# Recognition of a Phenylalanine-Rich Face on eIF5B

A phenylalanine near the C-terminal end of the target gives this site its character: a flat aromatic ring on a strand, with a histidine next to it. The target is eukaryotic translation initiation factor 5B (eIF5B), or one domain of it, from Eumetazoa. The full protein is a GTPase that helps the ribosomal subunits join.

Target sequence: MKAEVAQELKSALSSIRLQERGVFVQASTLGSLEALLEFLRTSSIPYSGIRIGPVVKRDVMKASVMLEHDSQYAVILAFDVKIERDAQDMADHMGVKIFHAN

The binder is a 79-residue minibinder, and its helices 2 and 3 supply the positions studied here.

Starting binder sequence: EELEARVRRIRRRIERVRRRIRGENNPFIQLAIRLALALAALLRRLARRGSSSEEERERRERRARKFLEFVESIYESLQ

Backbone model:
Amino acid sequence: MKAEVAQELKSALSSIRLQERGVFVQASTLGSLEALLEFLRTSSIPYSGIRIGPVVKRDVMKASVMLEHDSQYAVILAFDVKIERDAQDMADHMGVKIFHAN
Amino acid sequence: EELEARVRRIRRRIERVRRRIRGENNPFIQLAIRLALALAALLRRLARRGSSSEEERERRERRARKFLEFVESIYESLQ
């Protein structure tokens, strides 16, 4: 059951088209993620990465790539997820902006 | 409803900030305003949806409150 759900989630996430440059979006559920992505699209805000789960250092490292391409997109939108302390510290150090809500 | 009133109020506050910083060249600020407005539009859509059950309405309201917190977090970053 857990493995089946994880595979279905991975498959659904892989079907979402990402832009080369854009913000990184994380949420706790696929439904919340898809809702956010729809409104980003209608507002012409590109997204280059998505994940279901808490914000960890690796997420910040991935988002930091935008600092070299288009620094306005060095952003993680973290909806209803926890942010690990070392991830927050790294983001502050590198200049990656995290917007979050619980 | 009450949620729609709260969404209208926060949207007005965000638009007032946008007008105050019109011409701002900081790309983070410009992106934050666009994000806040996009999320406010999401909240308005959720607030306007009908529901066939009390349970569905409660779930929708909980989700909308979380998105409102998200918009407020972005708004606070603009202050």

The phenylalanine is F99 and its neighbor is H100. Around them the target offers more nonpolar surface: L36 and F39 on helices, V23, V75, L77 and F79 on strands, and I45 in a loop. Polar groups lie among these, including Q72, K97, D80 and N102. A binder must therefore cover greasy surface while satisfying polar edges.

The structures and binding effects described here are all computed, and only experiments could confirm them. The starting design has no reliably modelled pose, so its contacts are unknown. Each step changes the incumbent, the best design up to that point.

## Step 1: P27Y

The mutation P27Y replaces a rigid proline at the start of the binder's helix 2 with a large aromatic tyrosine. It is predicted to be damaging, and the incumbent stays. Neither version is placed with confidence, so no contact can account for the result. Proline is often well suited to the first turn of a helix, and losing it may matter here.

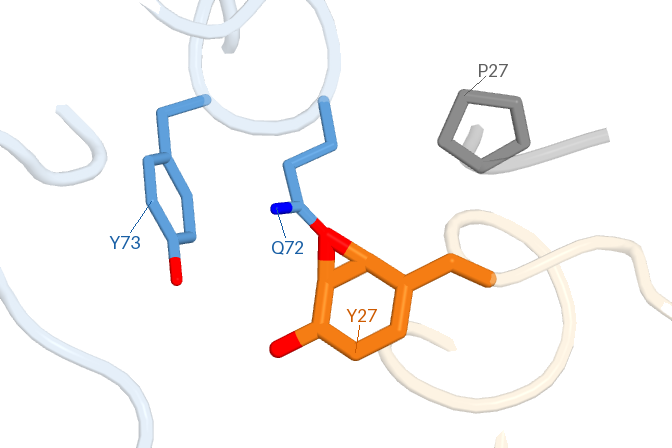
Close-up of P27Y with target residues Q72 and Y73; the old side chain is gray, the new one orange and the target's residues blue. Here and below, any dashes link polar atoms that lie close in one sampled model; the discussion ignores those that don't recur across predictions.

## Step 2: L35A

L35 lies near the middle of helix 2, and L35A cuts its side chain back to a single methyl group. The predicted effect is negative, so L35 is retained. The pose is uncertain both before and after. The likely cost is lost nonpolar surface, since alanine can cover much less than leucine.

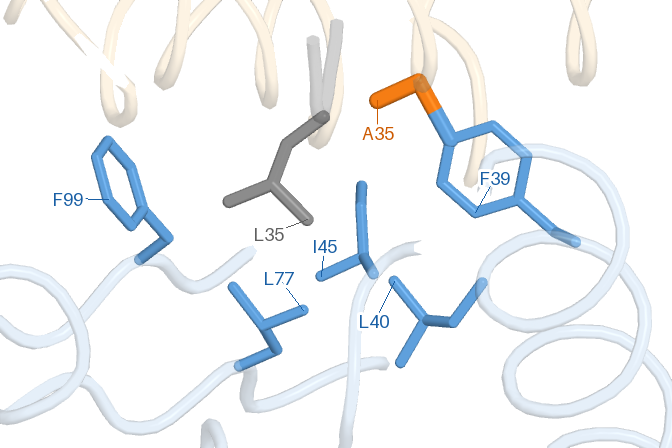
Close-up of L35A with target residues F39, L40, I45, L77 and F99.

## Step 3: R34A

One residue earlier on the same helix, R34A removes a long, positively charged side chain. The mutation is expected to reduce affinity, and the incumbent keeps its arginine. Without a dependable pose, the arginine's partner cannot be named. Alanine can neither carry the charge nor form side-chain hydrogen bonds, which may explain the loss.

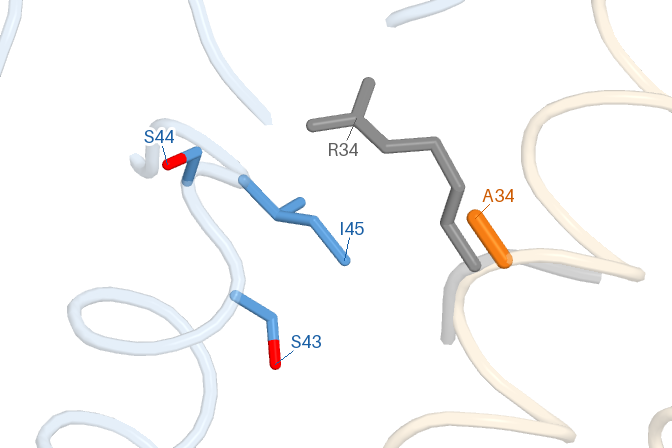
Close-up of R34A with target residues S43, S44 and I45.

## Step 4: L35P

Position 35 changes again, this time to proline. L35P is predicted to be damaging and is not carried forward. The models give no trustworthy contacts for either residue. Proline in the middle of a helix usually disrupts it, so the harm probably reaches beyond the loss of leucine's side chain.

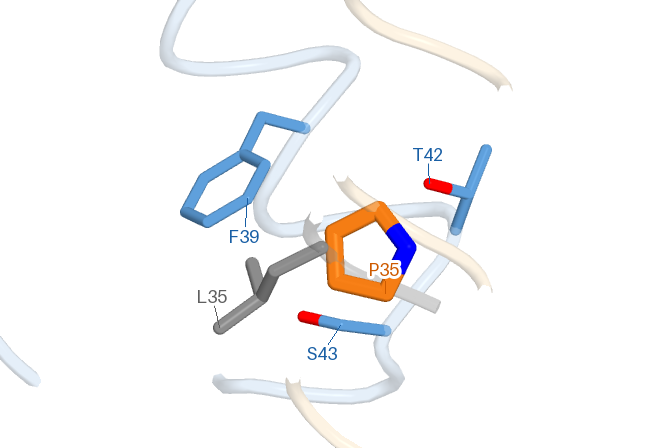
Close-up of L35P, the old binder laid onto the new pose, with target residues F39, T42 and S43.

## Step 5: L42I

L42 sits toward the end of helix 2, and L42I exchanges it for an isomer of the same size and similar polarity. The predicted effect is negative; leucine stays. With no reliable pose on either side of the change, the contacts offer no explanation. Greasiness alone is unlikely to be the cause, because the mutation hardly alters it.

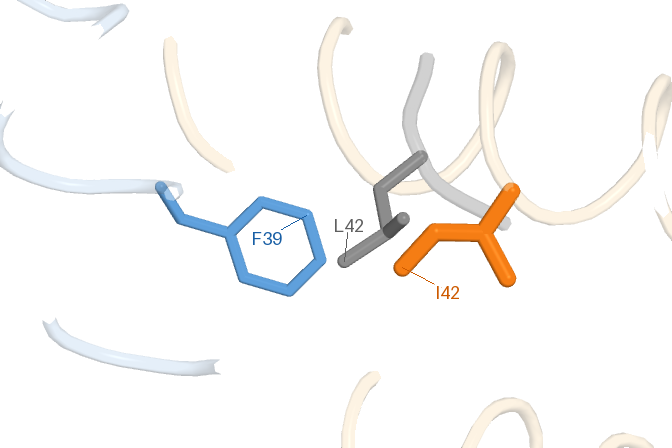
Close-up of L42I, the old binder laid onto the new pose, with target residue F39.

## Step 6: L35K

L35K puts a positively charged lysine where the incumbent has leucine. It is expected to reduce affinity, and the mutation is dropped. Contacts remain unresolved in both designs. Lysine is long enough to reach the target, but its charge is costly to bury, which is a plausible reason for the result.

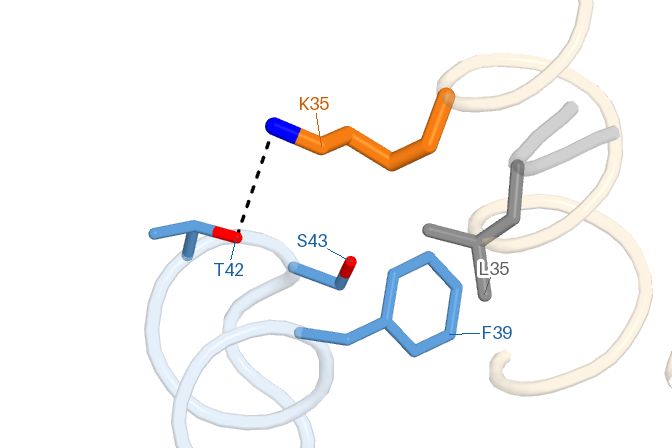
Close-up of L35K, the old binder laid onto the new pose, with target residues F39, T42 and S43.

## Step 7: K66F

On helix 3, K66F trades a charged lysine for a bulky aromatic ring. This is predicted to be damaging, so K66 remains. No confident pose shows what either residue touches. The target has an acidic residue, D80, within the site, and losing a positive charge may be what hurts.

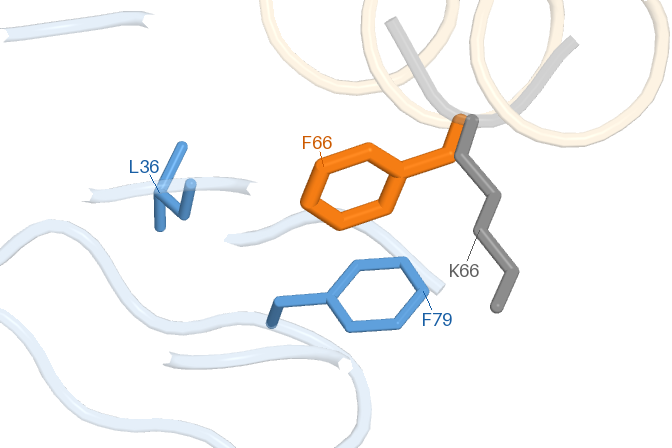
Close-up of K66F, the old binder laid onto the new pose, with target residues L36 and F79.

## Step 8: L31E

L31E replaces a nonpolar leucine in the first half of helix 2 with a negatively charged glutamate. The predicted effect is negative, and the incumbent is unchanged. The surroundings of position 31 are still not modelled reliably. A charge that must give up water is a likely penalty if this position faces nonpolar surface.

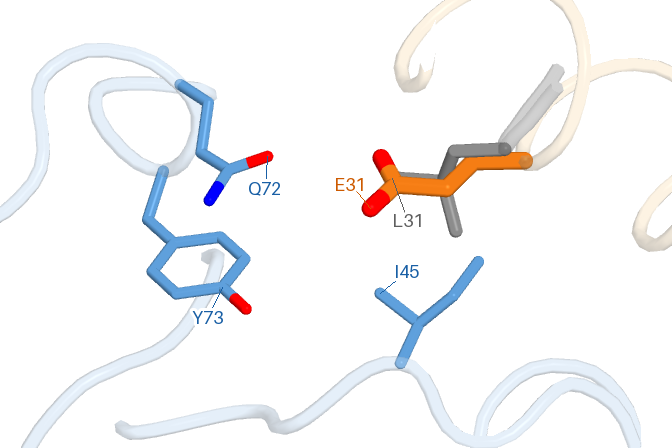
Close-up of L31E, the old binder laid onto the new pose, with target residues I45, Q72 and Y73.

## Step 9: F28Q

Near the start of helix 2, F28Q swaps an aromatic ring for a polar amide. The mutation is predicted to be advantageous, and the new design becomes the incumbent. It also has a confident pose, which the old one lacked. The Q28 side chain hydrogen-bonds to the target's backbone at A74 and G95 and lies against Q72 and K97. Glutamine probably suits this polar edge because it can form hydrogen bonds that phenylalanine cannot.

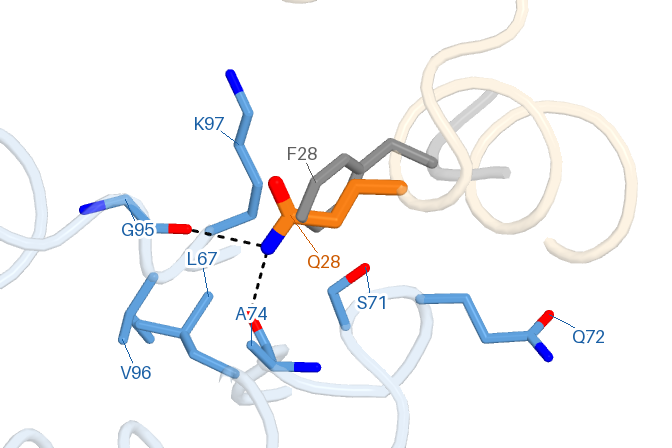
Close-up of F28Q with target residues L67, S71, Q72, A74, G95, V96 and K97.

## Step 10: L31F

L31F enlarges a nonpolar side chain that, in the incumbent, meets the target's Q72 and Y73. It is expected to enhance affinity by a large margin, and F31 is carried forward. The new ring keeps both contacts and adds V23, I45 and V75. Elsewhere, the binder's L35 gains F99 but loses I45 and L77, S73 gains H100, and Q28 loses K97. The simplest inference is that the larger ring covers more of a nonpolar patch.

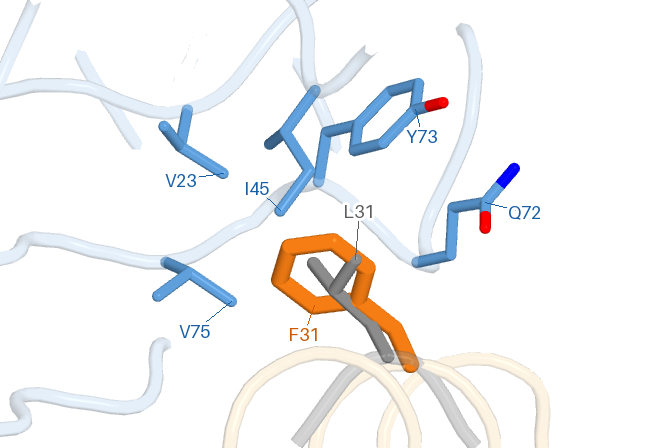
Close-up of L31F with target residues V23, I45, Q72, Y73 and V75.

## Step 11: I74Y

On helix 3, the binder's I74 rests against the target's F99. I74Y puts a larger, aromatic residue there and is predicted to be strongly damaging; isoleucine stays. The variant no longer has a confident pose, so its contacts cannot be compared. Tyrosine may simply be too big for the space.

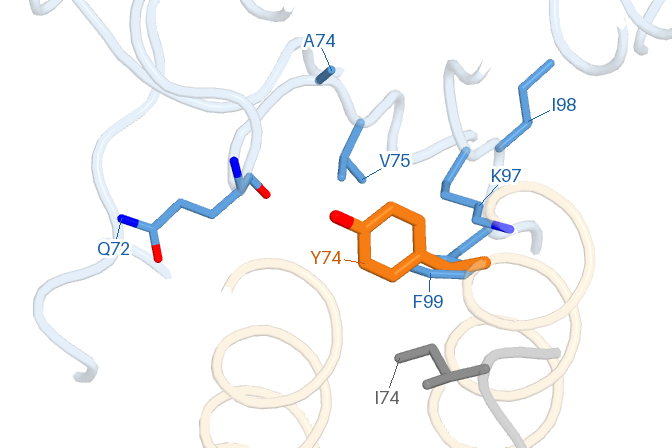
Close-up of I74Y, the variant laid onto the earlier design's pose, with target residues Q72, A74, V75, K97, I98 and F99.

## Step 12: A38W

A38, on helix 2, is a small residue touching the target's F39. A38W installs the largest natural side chain, and the predicted effect is strongly negative, so alanine is kept. W38 meets S43 and I45 instead of F39. L35 loses F99 and S73 loses H100, although Q28 regains K97 and F67 gains F39. The bulk of tryptophan probably forces the binder to shift, at the expense of contacts around F99.

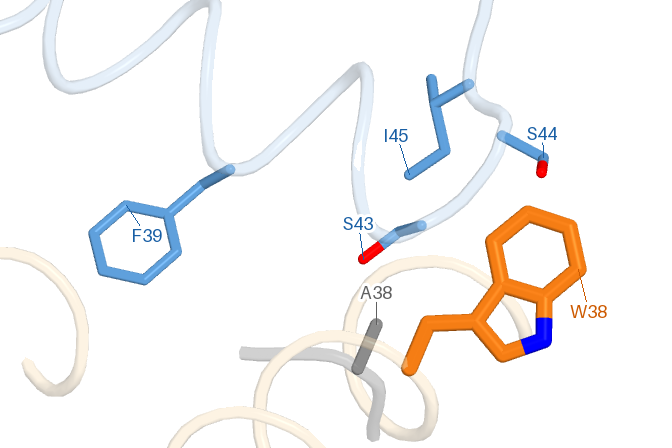
Close-up of A38W with target residues F39, S43, S44 and I45.

## Step 13: L42Y

L42Y returns to the end of helix 2, where the incumbent's leucine touches the target's F39. The mutation is predicted to be advantageous, and Y42 joins the incumbent. Tyrosine keeps the F39 contact, while the binder's F67 gains L36. An aromatic side chain may be a better partner for the phenylalanine ring than leucine is.

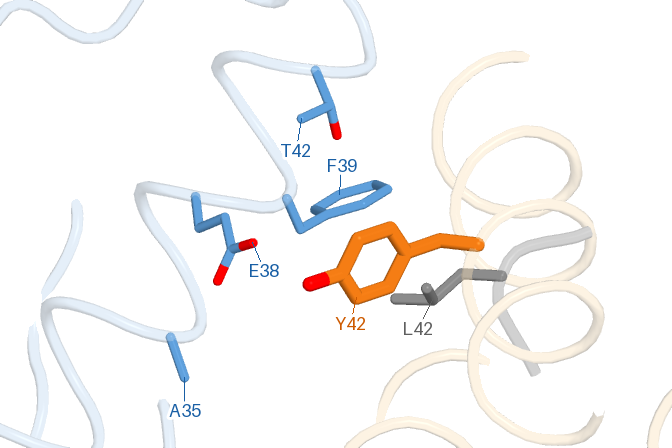
Close-up of L42Y with target residues A35, E38, F39 and T42.

## Step 14: I74A

I74A shrinks the isoleucine that lies against F99. It is predicted to be strongly damaging and is rejected. A74 still touches F99, and F31 now reaches F99 too, but Q28 loses Q72 and S73 loses H100. Alanine's smaller nonpolar surface probably leaves F99 less well covered.

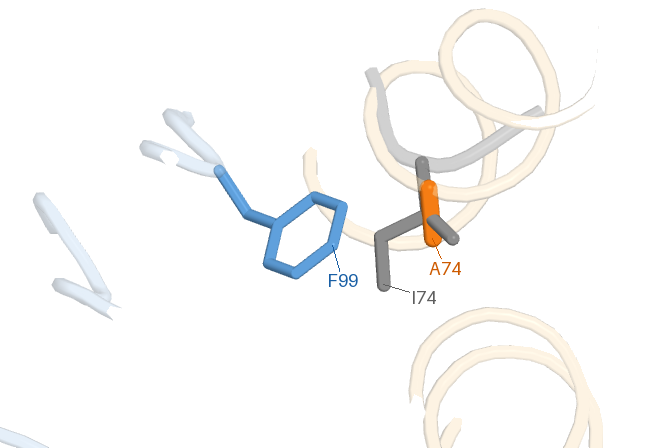
Close-up of I74A with target residue F99.

## Step 15: L39R

The binder's L39, on helix 2, packs against the target's F39. L39R replaces it with a long, charged arginine, and a large loss of affinity is expected; leucine remains. The variant has no reliable pose. Placing a positive charge where a nonpolar side chain met an aromatic ring is the likely fault.

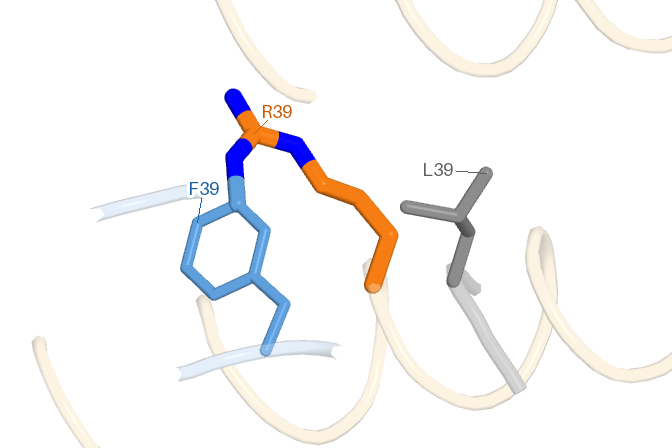
Close-up of L39R with target residue F39.

## Step 16: F70L

F70, on helix 3, has broad contacts with the target: L36, L77, F79, F99, H100 and A101. F70L substitutes a smaller, non-aromatic residue. The predicted effect is positive, and L70 enters the incumbent. Yet L70 retains only F99 and H100, and Q28 loses Q72. The contacts do not explain this gain; if anything, they point the other way.

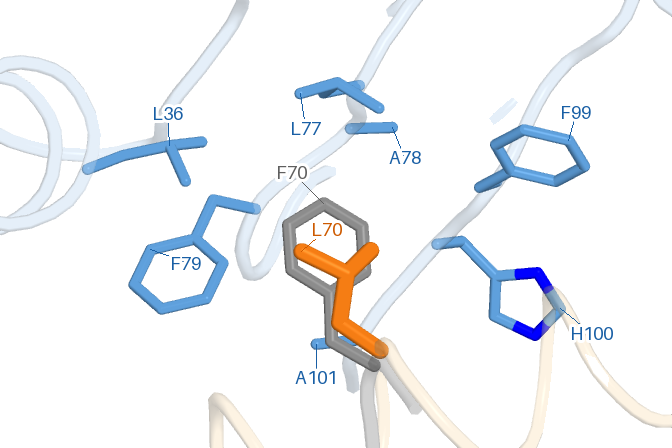
Close-up of F70L with target residues L36, L77, A78, F79, F99, H100 and A101.

## Step 17: I74A

I74A is tested again, now beside L70 rather than F70. Once more it is predicted to be strongly damaging, and I74 stays. A74 still meets F99, and L70 gains A101, but neither rescues the design. As before, the reduced nonpolar bulk against F99 is the probable cause.

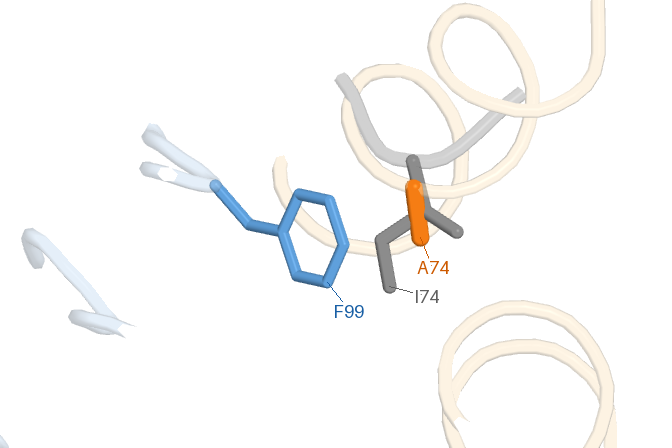
Close-up of I74A with target residue F99.

## The resulting design

The best design overall is the incumbent from step 16, which carries F28Q, L31F, L42Y and F70L. It is predicted to bind far better than the starting design, and its interface is modelled with confidence.

Final binder sequence: EELEARVRRIRRRIERVRRRIRGENNPQIQFAIRLALALAAYLRRLARRGSSSEEERERRERRARKFLELVESIYESLQ

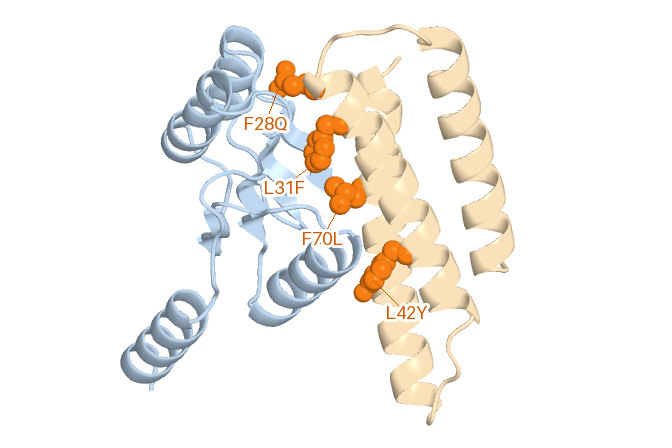
The whole final complex, with the target in pale blue, the binder in pale orange and the side chains that differ from the start shown as orange spheres.

## What this target wants from a binder

The predictions favor two binder helices that cover the target's F39 and F99 with nonpolar side chains and place polar groups at the edges.

On helix 2, position 31 favors a large nonpolar residue: phenylalanine meets V23, I45 and V75 as well as Q72 and Y73, whereas glutamate is disfavored. Position 35 should remain leucine, which touches F39 and F99 in the final model; alanine, proline and lysine all fare worse. L39 also belongs against F39, where arginine is strongly disfavored. A38 should stay small. At position 42, tyrosine is preferred to leucine, and isoleucine did worse than leucine in the starting design.

On helix 3, position 74 calls for a mid-sized nonpolar residue against F99. Isoleucine fits, while both tyrosine and alanine are strongly disfavored. Position 70 favors leucine over phenylalanine, for reasons the contacts leave open.

Polar side chains have specific roles. Q28 hydrogen-bonds to the backbone of A74 and G95, R34 hydrogen-bonds to Q72, and K66 forms a salt bridge with D80. S73 hydrogen-bonds to H100, though no substitution tested that position. Replacing R34 with alanine or K66 with phenylalanine is predicted to hurt, but both were tried before a confident pose existed, so the link to these contacts is tentative.

Above all, avoid charge against F39, excess bulk at positions 38 and 74, and too little side chain against F99. Contact number alone is a poor guide, as F70L shows.